Q: The target is a bacterial Zn-dependent protease: MKVSEEEFEGLVAEAINSLPENFKEKMENIAIAIEDLPSQELLIEMKIKSPYGLLGLYRGVPYPRRGIWYRNVLPDKIIIFKKPIEVRCRNREDIKESVRRVVIHEIGHYFGLGEADLRRIERERDKNSI

The starting minibinder is: QPAYSDGGLVNEDGKKRILQIFDLKKPEQRKLVEKIIKYLKENPELKKFERIYEFEPIFIGRITGEVFKKLKEEFGEEFTKYTKKAEEFLNQ

Predicted starting complex, target first:
């Protein structure tokens, strides 16, 4: 399923706004990049064979704390990849939900949250829907 | 409308979308955002930053390299103290 660049950007912005209030209050001086695909250089560094195998990226946490980190990047960066998300989705609602999950996951890494905490946050967002 | 995904790296103007976030609970950031919005209205050729999302307590704006350069020239360190990460993306 494909959406326009502007619609995808809007979905990312909505996902950022869906974060808990205490996270939004700490997001000053953050930039989030949206790119079509990971670069070949990034795929080589992360040992990922397919450009469609990476949905999002957080850069800035030292390698021993998290599995997928770009070790030469000191500033915190968050990147969301459009085409990998689109190819996994059958409709607009799938894209919206996938964008939300990827954004929450990568921003959670920015705040130093573990996978258990991220899954808890995702479950709490899902409680209001069957 | 055609998406120009030419298979290259996405560092070109208008193809890399950078979302900058400001905290509107902080008076200095709210005042800056208001100044930026006014500046963009007065400079319509810079409407690319016009994609804005006002979600209290956060403001999210799209930044391109051209818009960033103009805002840096106009507002100096008042602007760049919050946008260092966006600048890093634009310089890649």
């Amino acid at each position: 399923m494909k959406v326009s660049e502007e619609e995808f950007e809007g979905l990312v912005a909505e996902a950022i706004n869906s974060l808990p209030e205490n996270f939004k209050e700490k997001m000053e001086n953050i930039a989030i990049a949206i790119e079509d695909l990971p670069s070949q250089e990034l795929l080589i560094e992360m040992k990922i064979k397919s450009p469609y195998g990476l949905l999002g990226l957080y850069r800035g946490v030292p390698y021993p704390r998290r599995g997928i980190w770009y070790r030469n990047v000191l500033p915190d960066k968050i990147i969301i990849f459009k085409k990998p998300i689109e190819v996994r989705c059958r409709n607009r609602e799938d894209i919206k939900e996938s964008v939300r999950r990827v954004v929450i996951h990568e921003i959670g890494h920015y705040f130093g949250l573990g996978e258990a905490d991220l899954r808890r946050i995702e479950r709490e967002r899902d409680k209001n829907s069957i | 409308q055609p998406a120009y995904s030419d298979g290259g790296l996405v560092n070109e103007d208008g193809k890399k979308r950078i979302l900058q976030i400001f905290d509107l609970k902080k008076p200095e950031q709210r005042k800056l955002v208001e100044k930026i919005i006014k500046y963009l209205k007065e400079n319509p050729e810079l409407k690319k930053f016009e994609r804005i999302y006002e979600f209290e307590p956060i403001f999210i704006g799209r930044i391109t390299g051209e818009v960033f350069k103009k805002l840096k020239e106009e507002f100096g360190e008042e602007f760049t103290k919050y946008t260092k990460k966006a600048e890093e993306f634009l310089n890649q």

A: All structures and binding effects here are predicted by computation, and none is measured.

Q: What does the binder substitution E88F do?

A: It underperforms the start in silico by a wide margin. Binder E88, in helix 4, rests against target P75. With phenylalanine there, the binder cannot be placed reliably on the target. A large nonpolar ring may suit this spot less than a flexible, charged side chain.

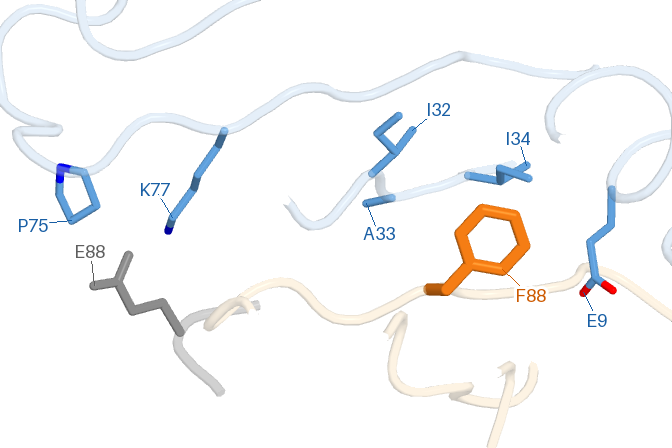
E88F is laid onto the earlier pose near target P75 and K77, with the old side chain gray, the new one orange and target residues blue. Throughout, dashed lines are the polar contacts of just the one model drawn; the description keeps to bonds found in a majority of the models.

Q: How does Y53H fare, in strand 2?

A: It is predicted to bind worse than the start. Binder Y53 hydrogen-bonds to target E9 and lies across E9, G10 and A13 on a target helix. The candidate's placement is uncertain, but histidine may be too short to cover that surface and reach the glutamate too.

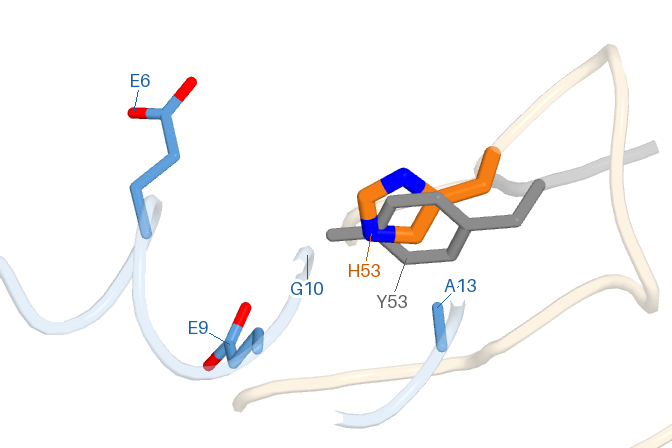
Y53H is shown with target E6, E9, G10 and A13.

Q: What about I18W, in strand 1?

A: Computed binding goes down sharply. Binder I18 touches target A33 where strand 1 pairs with a target strand. No dependable arrangement emerges with tryptophan, whose bulk could keep the two backbones apart.

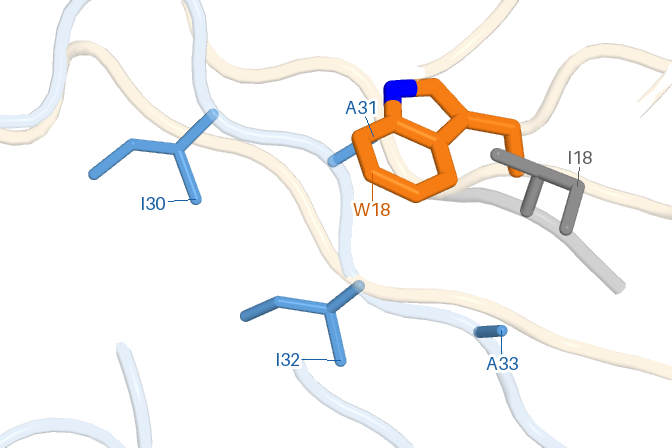
I18W is overlaid on the earlier pose beside target I30, A31, I32 and A33.

Q: And R17P, next door?

A: This candidate is inferior to the start by the score. Binder R17 forms salt bridges with target E5 and E9, and its backbone hydrogen-bonds to that of target I34. The new contacts are unresolved. Proline lacks an amide hydrogen and restricts backbone shape, so it probably disturbs the strand pairing.

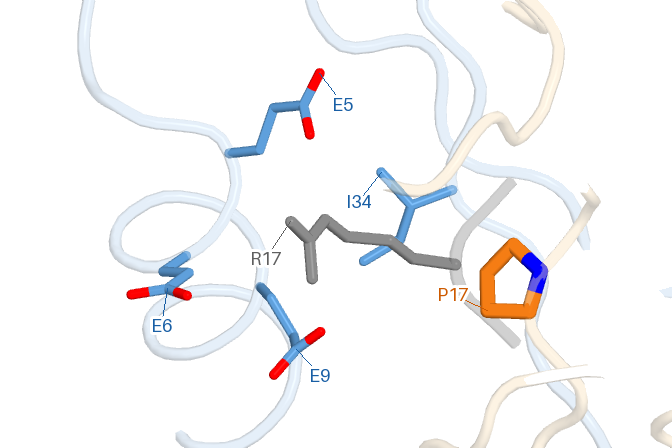
R17P is superimposed on the earlier pose with target E5, E6, E9 and I34.

Q: What happens with A86V, in helix 4?

A: Computed binding is about unchanged, and the start remains the running best. Alanine and valine both just graze target A31. The binder shifts, bringing its K85 against target P75, while binder I18, L19 and K26 lose their packing with target A33, I34 and E28, respectively.

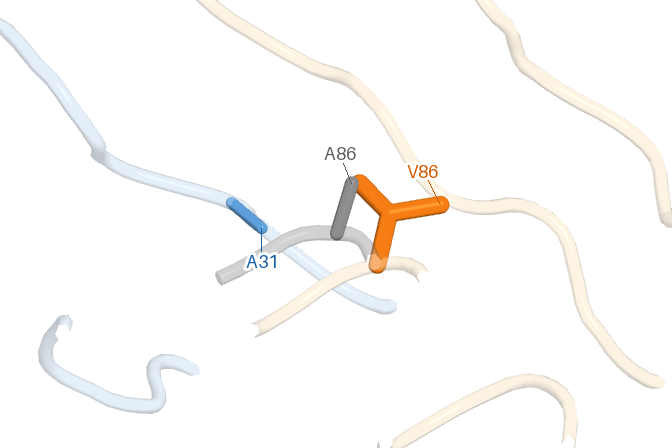
A86V is shown beside target A31.

Q: How about K16R, in the loop before strand 1?

A: It outperforms the start in silico and becomes the running best. Like the lysine, binder R16 lies against target E35 and forms a salt bridge with it, but it also reaches target A33. Arginine's longer side chain and flat tip plausibly add contact while preserving the charge pairing.

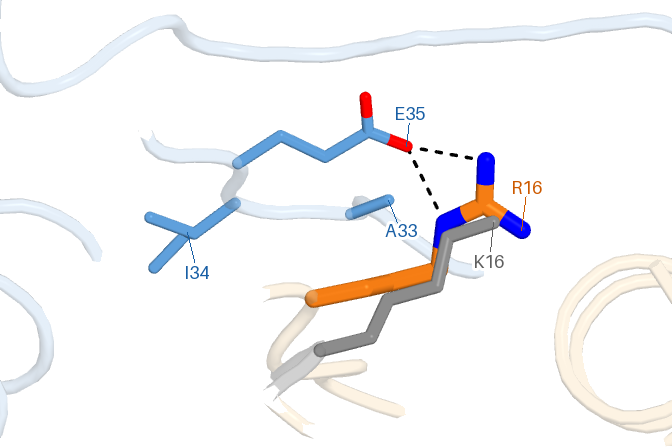
K16R appears with target A33, I34 and E35.

Q: With K16R carried forward, what does L19F do?

A: It is predicted to bind far worse. Binder L19, in strand 1, fits against target E9, V12 and I34 and shares a backbone hydrogen bond with target I32. Phenylalanine yields no trustworthy model of the complex, perhaps because its rigid ring fits poorly between the target's helix and strand.

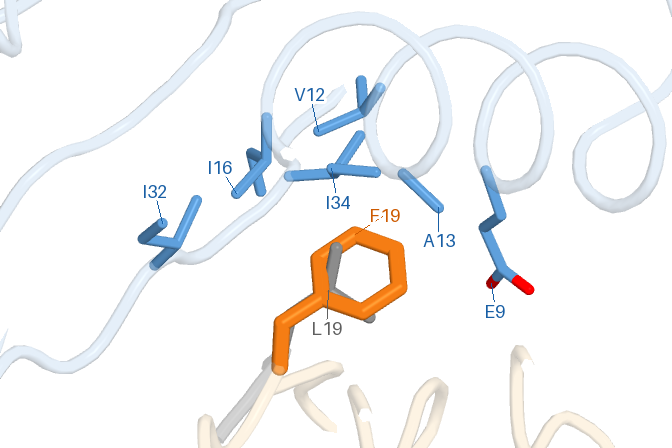
L19F is drawn among target E9, V12, I32 and I34.

Q: And I21L, further along that strand?

A: Computed binding drops steeply. Binder I21 nestles against target I16, M27 and I30, and pairs with the backbone of target I30. Leucine leaves the binder's position in doubt. Since the two side chains are the same size, the position of the branch seems to matter.

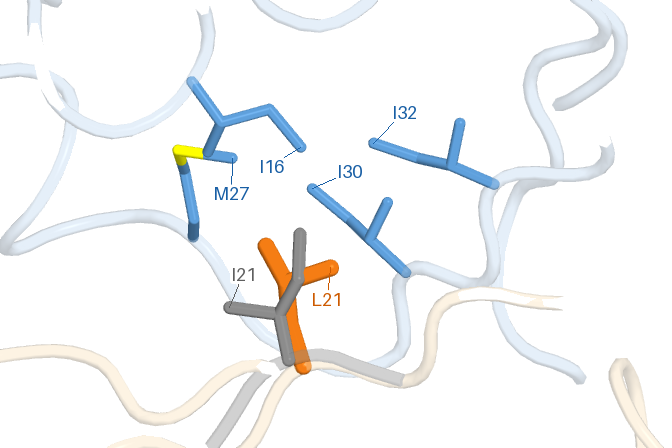
I21L is shown with target I16, M27, I30 and I32.

Q: What is the result for A86L?

A: It is far inferior to the running best by the score. Binder A86 only brushes target A31, and the leucine candidate has no reliable placement, so the contacts do not explain the loss. As valine is tolerated, there may be a limit on size here.

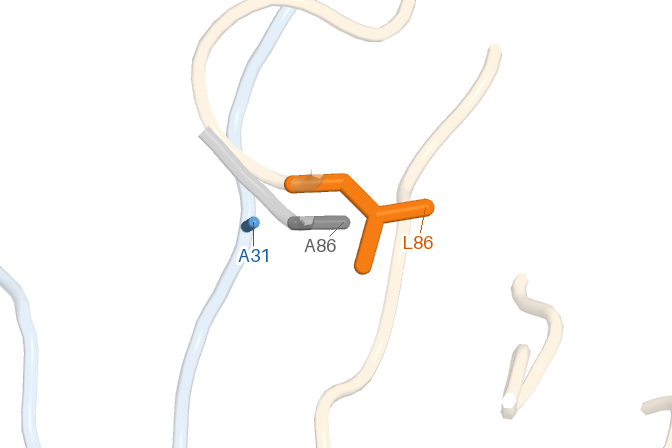
A86L appears next to target A31.

Q: How does Q20M compare, in strand 1?

A: It underperforms heavily in silico. Binder Q20 hydrogen-bonds to the backbone of target I30. Methionine is similar in length but has no side-chain donor for such a bond. That is a likely cause, although the new interface cannot be modelled with confidence.

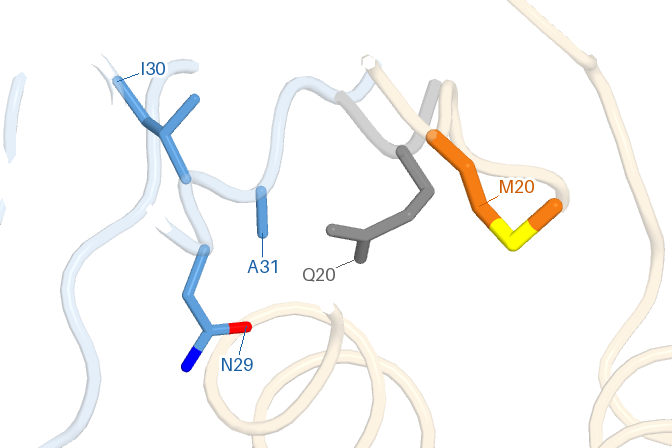
Q20M is drawn with target N29, I30 and A31.

Q: What about N11Y, in a loop?

A: Predicted binding is much worse. Binder N11 has no lasting contact with the target, and tyrosine leaves the complex poorly defined. The contacts offer no explanation, though the asparagine might help shape the binder's own loop.

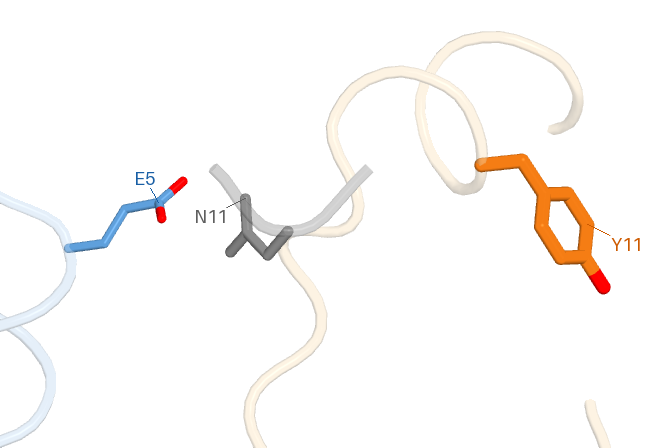
N11Y is laid onto the earlier pose with target E5.

Q: What does I21W give?

A: Computed binding goes far down. Isoleucine's contacts with target I16, M27 and I30 give way to an uncertain arrangement, and tryptophan may crowd the patch. Taken with I21L, this suggests that a nonpolar side chain also needs a matching shape here.

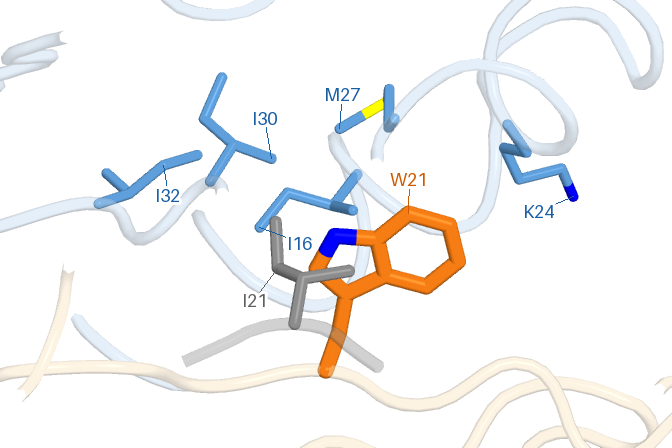
I21W is shown among target I16, K24, M27, I30 and I32.

Q: And R16Y?

A: By the score, it is greatly inferior to the running best. Binder R16 contacts target A33 and forms a salt bridge with target E35. The tyrosine candidate cannot be positioned reliably. Both lysine and arginine pair with that glutamate, so losing the positive charge probably contributes.

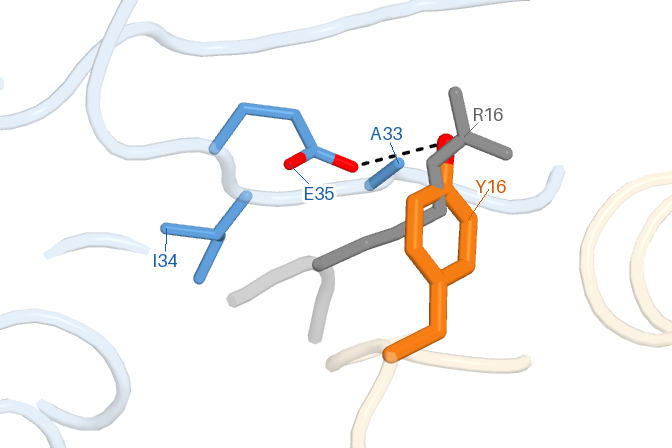
R16Y appears beside target A33, I34 and E35.

Q: How does R17S fare?

A: It is predicted to bind better, making K16R/R17S the running best. Arginine's salt bridges to target E5 and E9 are gone, but binder S17 hydrogen-bonds to target E9, lies against E9 and I34, and keeps the backbone bond to I34. Elsewhere, binder I58 gains contact with target N17, and binder R16 loses target A33. Unlike proline, serine appears to preserve the strand pairing, while fitting a short polar group close to the glutamate.

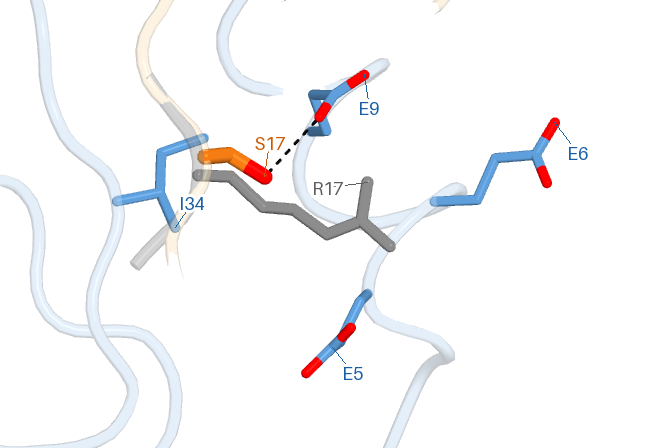
R17S is shown with target E5, E6, E9 and I34.

Q: On that background, what does L19I do?

A: It underperforms markedly in silico. Binder L19 contacts target E9, V12 and I34, whereas isoleucine gives no dependable placement. Branching next to the backbone may fit this space badly. As with phenylalanine, shape is the likely problem.

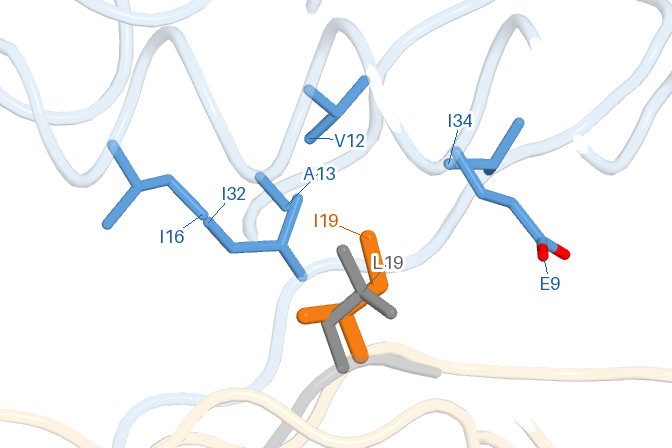
L19I is drawn among target E9, V12, I32 and I34.

Q: What about D23N, in strand 1?

A: Computed binding goes up, and K16R/R17S/D23N becomes the running best. Binder D23 hardly reaches target E25, while N23 hydrogen-bonds to the backbones of target E25 and M27 and rests against M27. The amide can donate hydrogen bonds that a charged aspartate cannot, and removing a negative charge near the target's glutamates probably helps too.

The surroundings also adjust. Binder K25, P57 and K85 gain packing with target E25, K24 and P75, respectively. Salt bridges disappear between binder K25 and target E21 and E25, and between binder K26 and target E28.

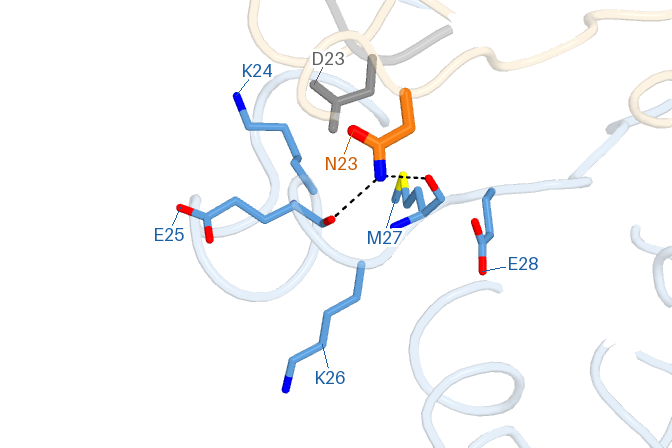
D23N appears with target K24, E25, K26, M27 and E28.

Q: What happens with P57N, in the loop before strand 3?

A: It is roughly level by the score, so the running best keeps proline. Binder P57 lies against target E21, K24 and E25, while asparagine instead hydrogen-bonds to target E21. Binder K25 and K26 regain salt bridges to target E25 and E28, and binder I58 gains contact with target N17. However, binder N23 loses its bond to the backbone of target M27, and binder K85 leaves target P75. These changes may cancel out.

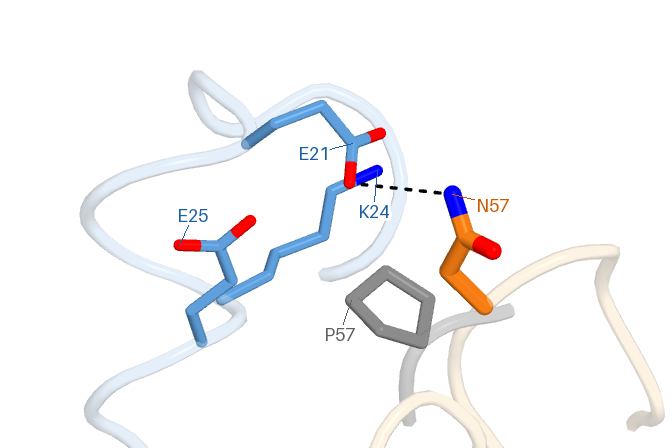
P57N is shown beside target E21, K24 and E25.

Q: And F89V, in helix 4?

A: This candidate is predicted to bind much worse. The ring of binder F89 spans target A31, A33, K77 and I79, of which valine reaches only K77. The binder shifts and its I18 meets target A33, but that apparently cannot make up for the lost nonpolar coverage.

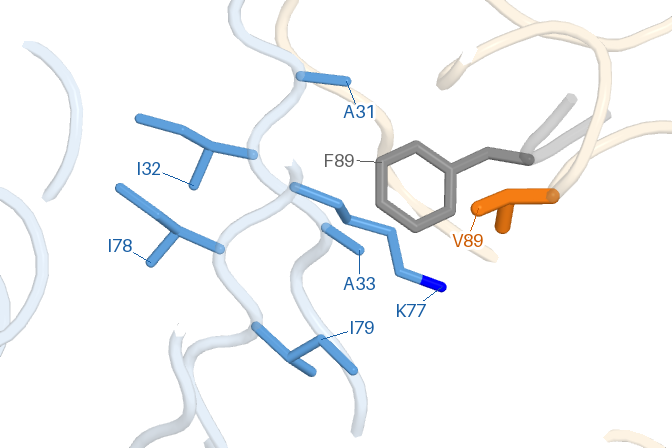
F89V is drawn with target A31, A33, K77 and I79.

Q: How does L19M compare?

A: It underperforms the running best in silico. Methionine keeps leucine's contacts with target E9 and V12 and the backbone bond to target I32, and adds target A13 and I34. Yet binder S17 loses its packing against target I34, and binder Y53 loses both its hydrogen bond and its packing with target E9. The longer side chain seems to gain contact at its neighbours' expense.

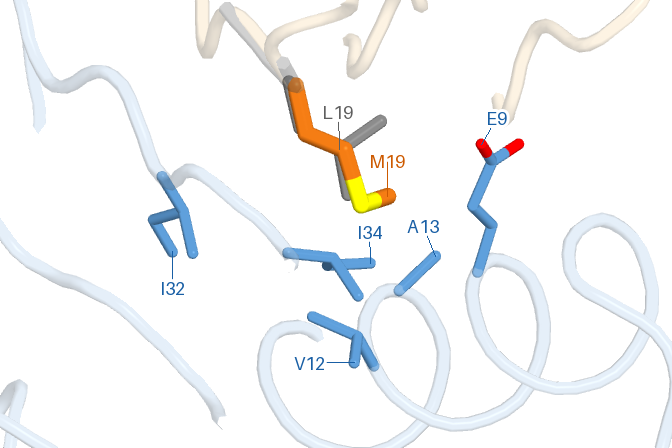
L19M appears among target E9, V12, A13, I32 and I34.

Q: Which candidate is best overall?

A: K16R/R17S/D23N, which is far superior to the start by the score and has a confidently predicted interface. Its sequence is: QPAYSDGGLVNEDGKRSILQIFNLKKPEQRKLVEKIIKYLKENPELKKFERIYEFEPIFIGRITGEVFKKLKEEFGEEFTKYTKKAEEFLNQ

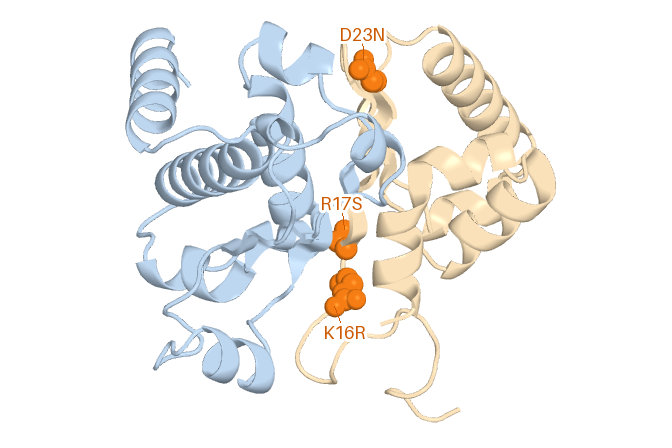
The whole final complex shows the target in pale blue and the binder in pale orange, with the K16R/R17S/D23N side chains as orange spheres.

Q: What does this target want from a binder?

A: The predictions favor a strand whose backbone pairs with target I34, I32 and I30 through binder positions 17, 19 and 21. Its nonpolar side chains appear to need a close match in shape, with leucine preferred at 19 and isoleucine at 21. Aromatic rings flank that strand, with binder Y53 on the target helix around E9 and A13, and binder F89 over target A31, A33, K77 and I79.

Among polar residues, they favor arginine at binder position 16 for target E35, serine at 17 for target E9, and glutamine at 20 and asparagine at 23 for the target backbone. Although the site is acidic, well-placed neutral hydrogen bonds can apparently outweigh some salt bridges.

The predictions argue against proline at binder position 17, tryptophan at 18, reshaped side chains at 19 and 21, smaller ones at 53 and 89, and loss of the charge at 16 or the amide at 20. They also disfavor bulky replacements at 11, 86 and 88, so a position with little target contact is not necessarily free to change.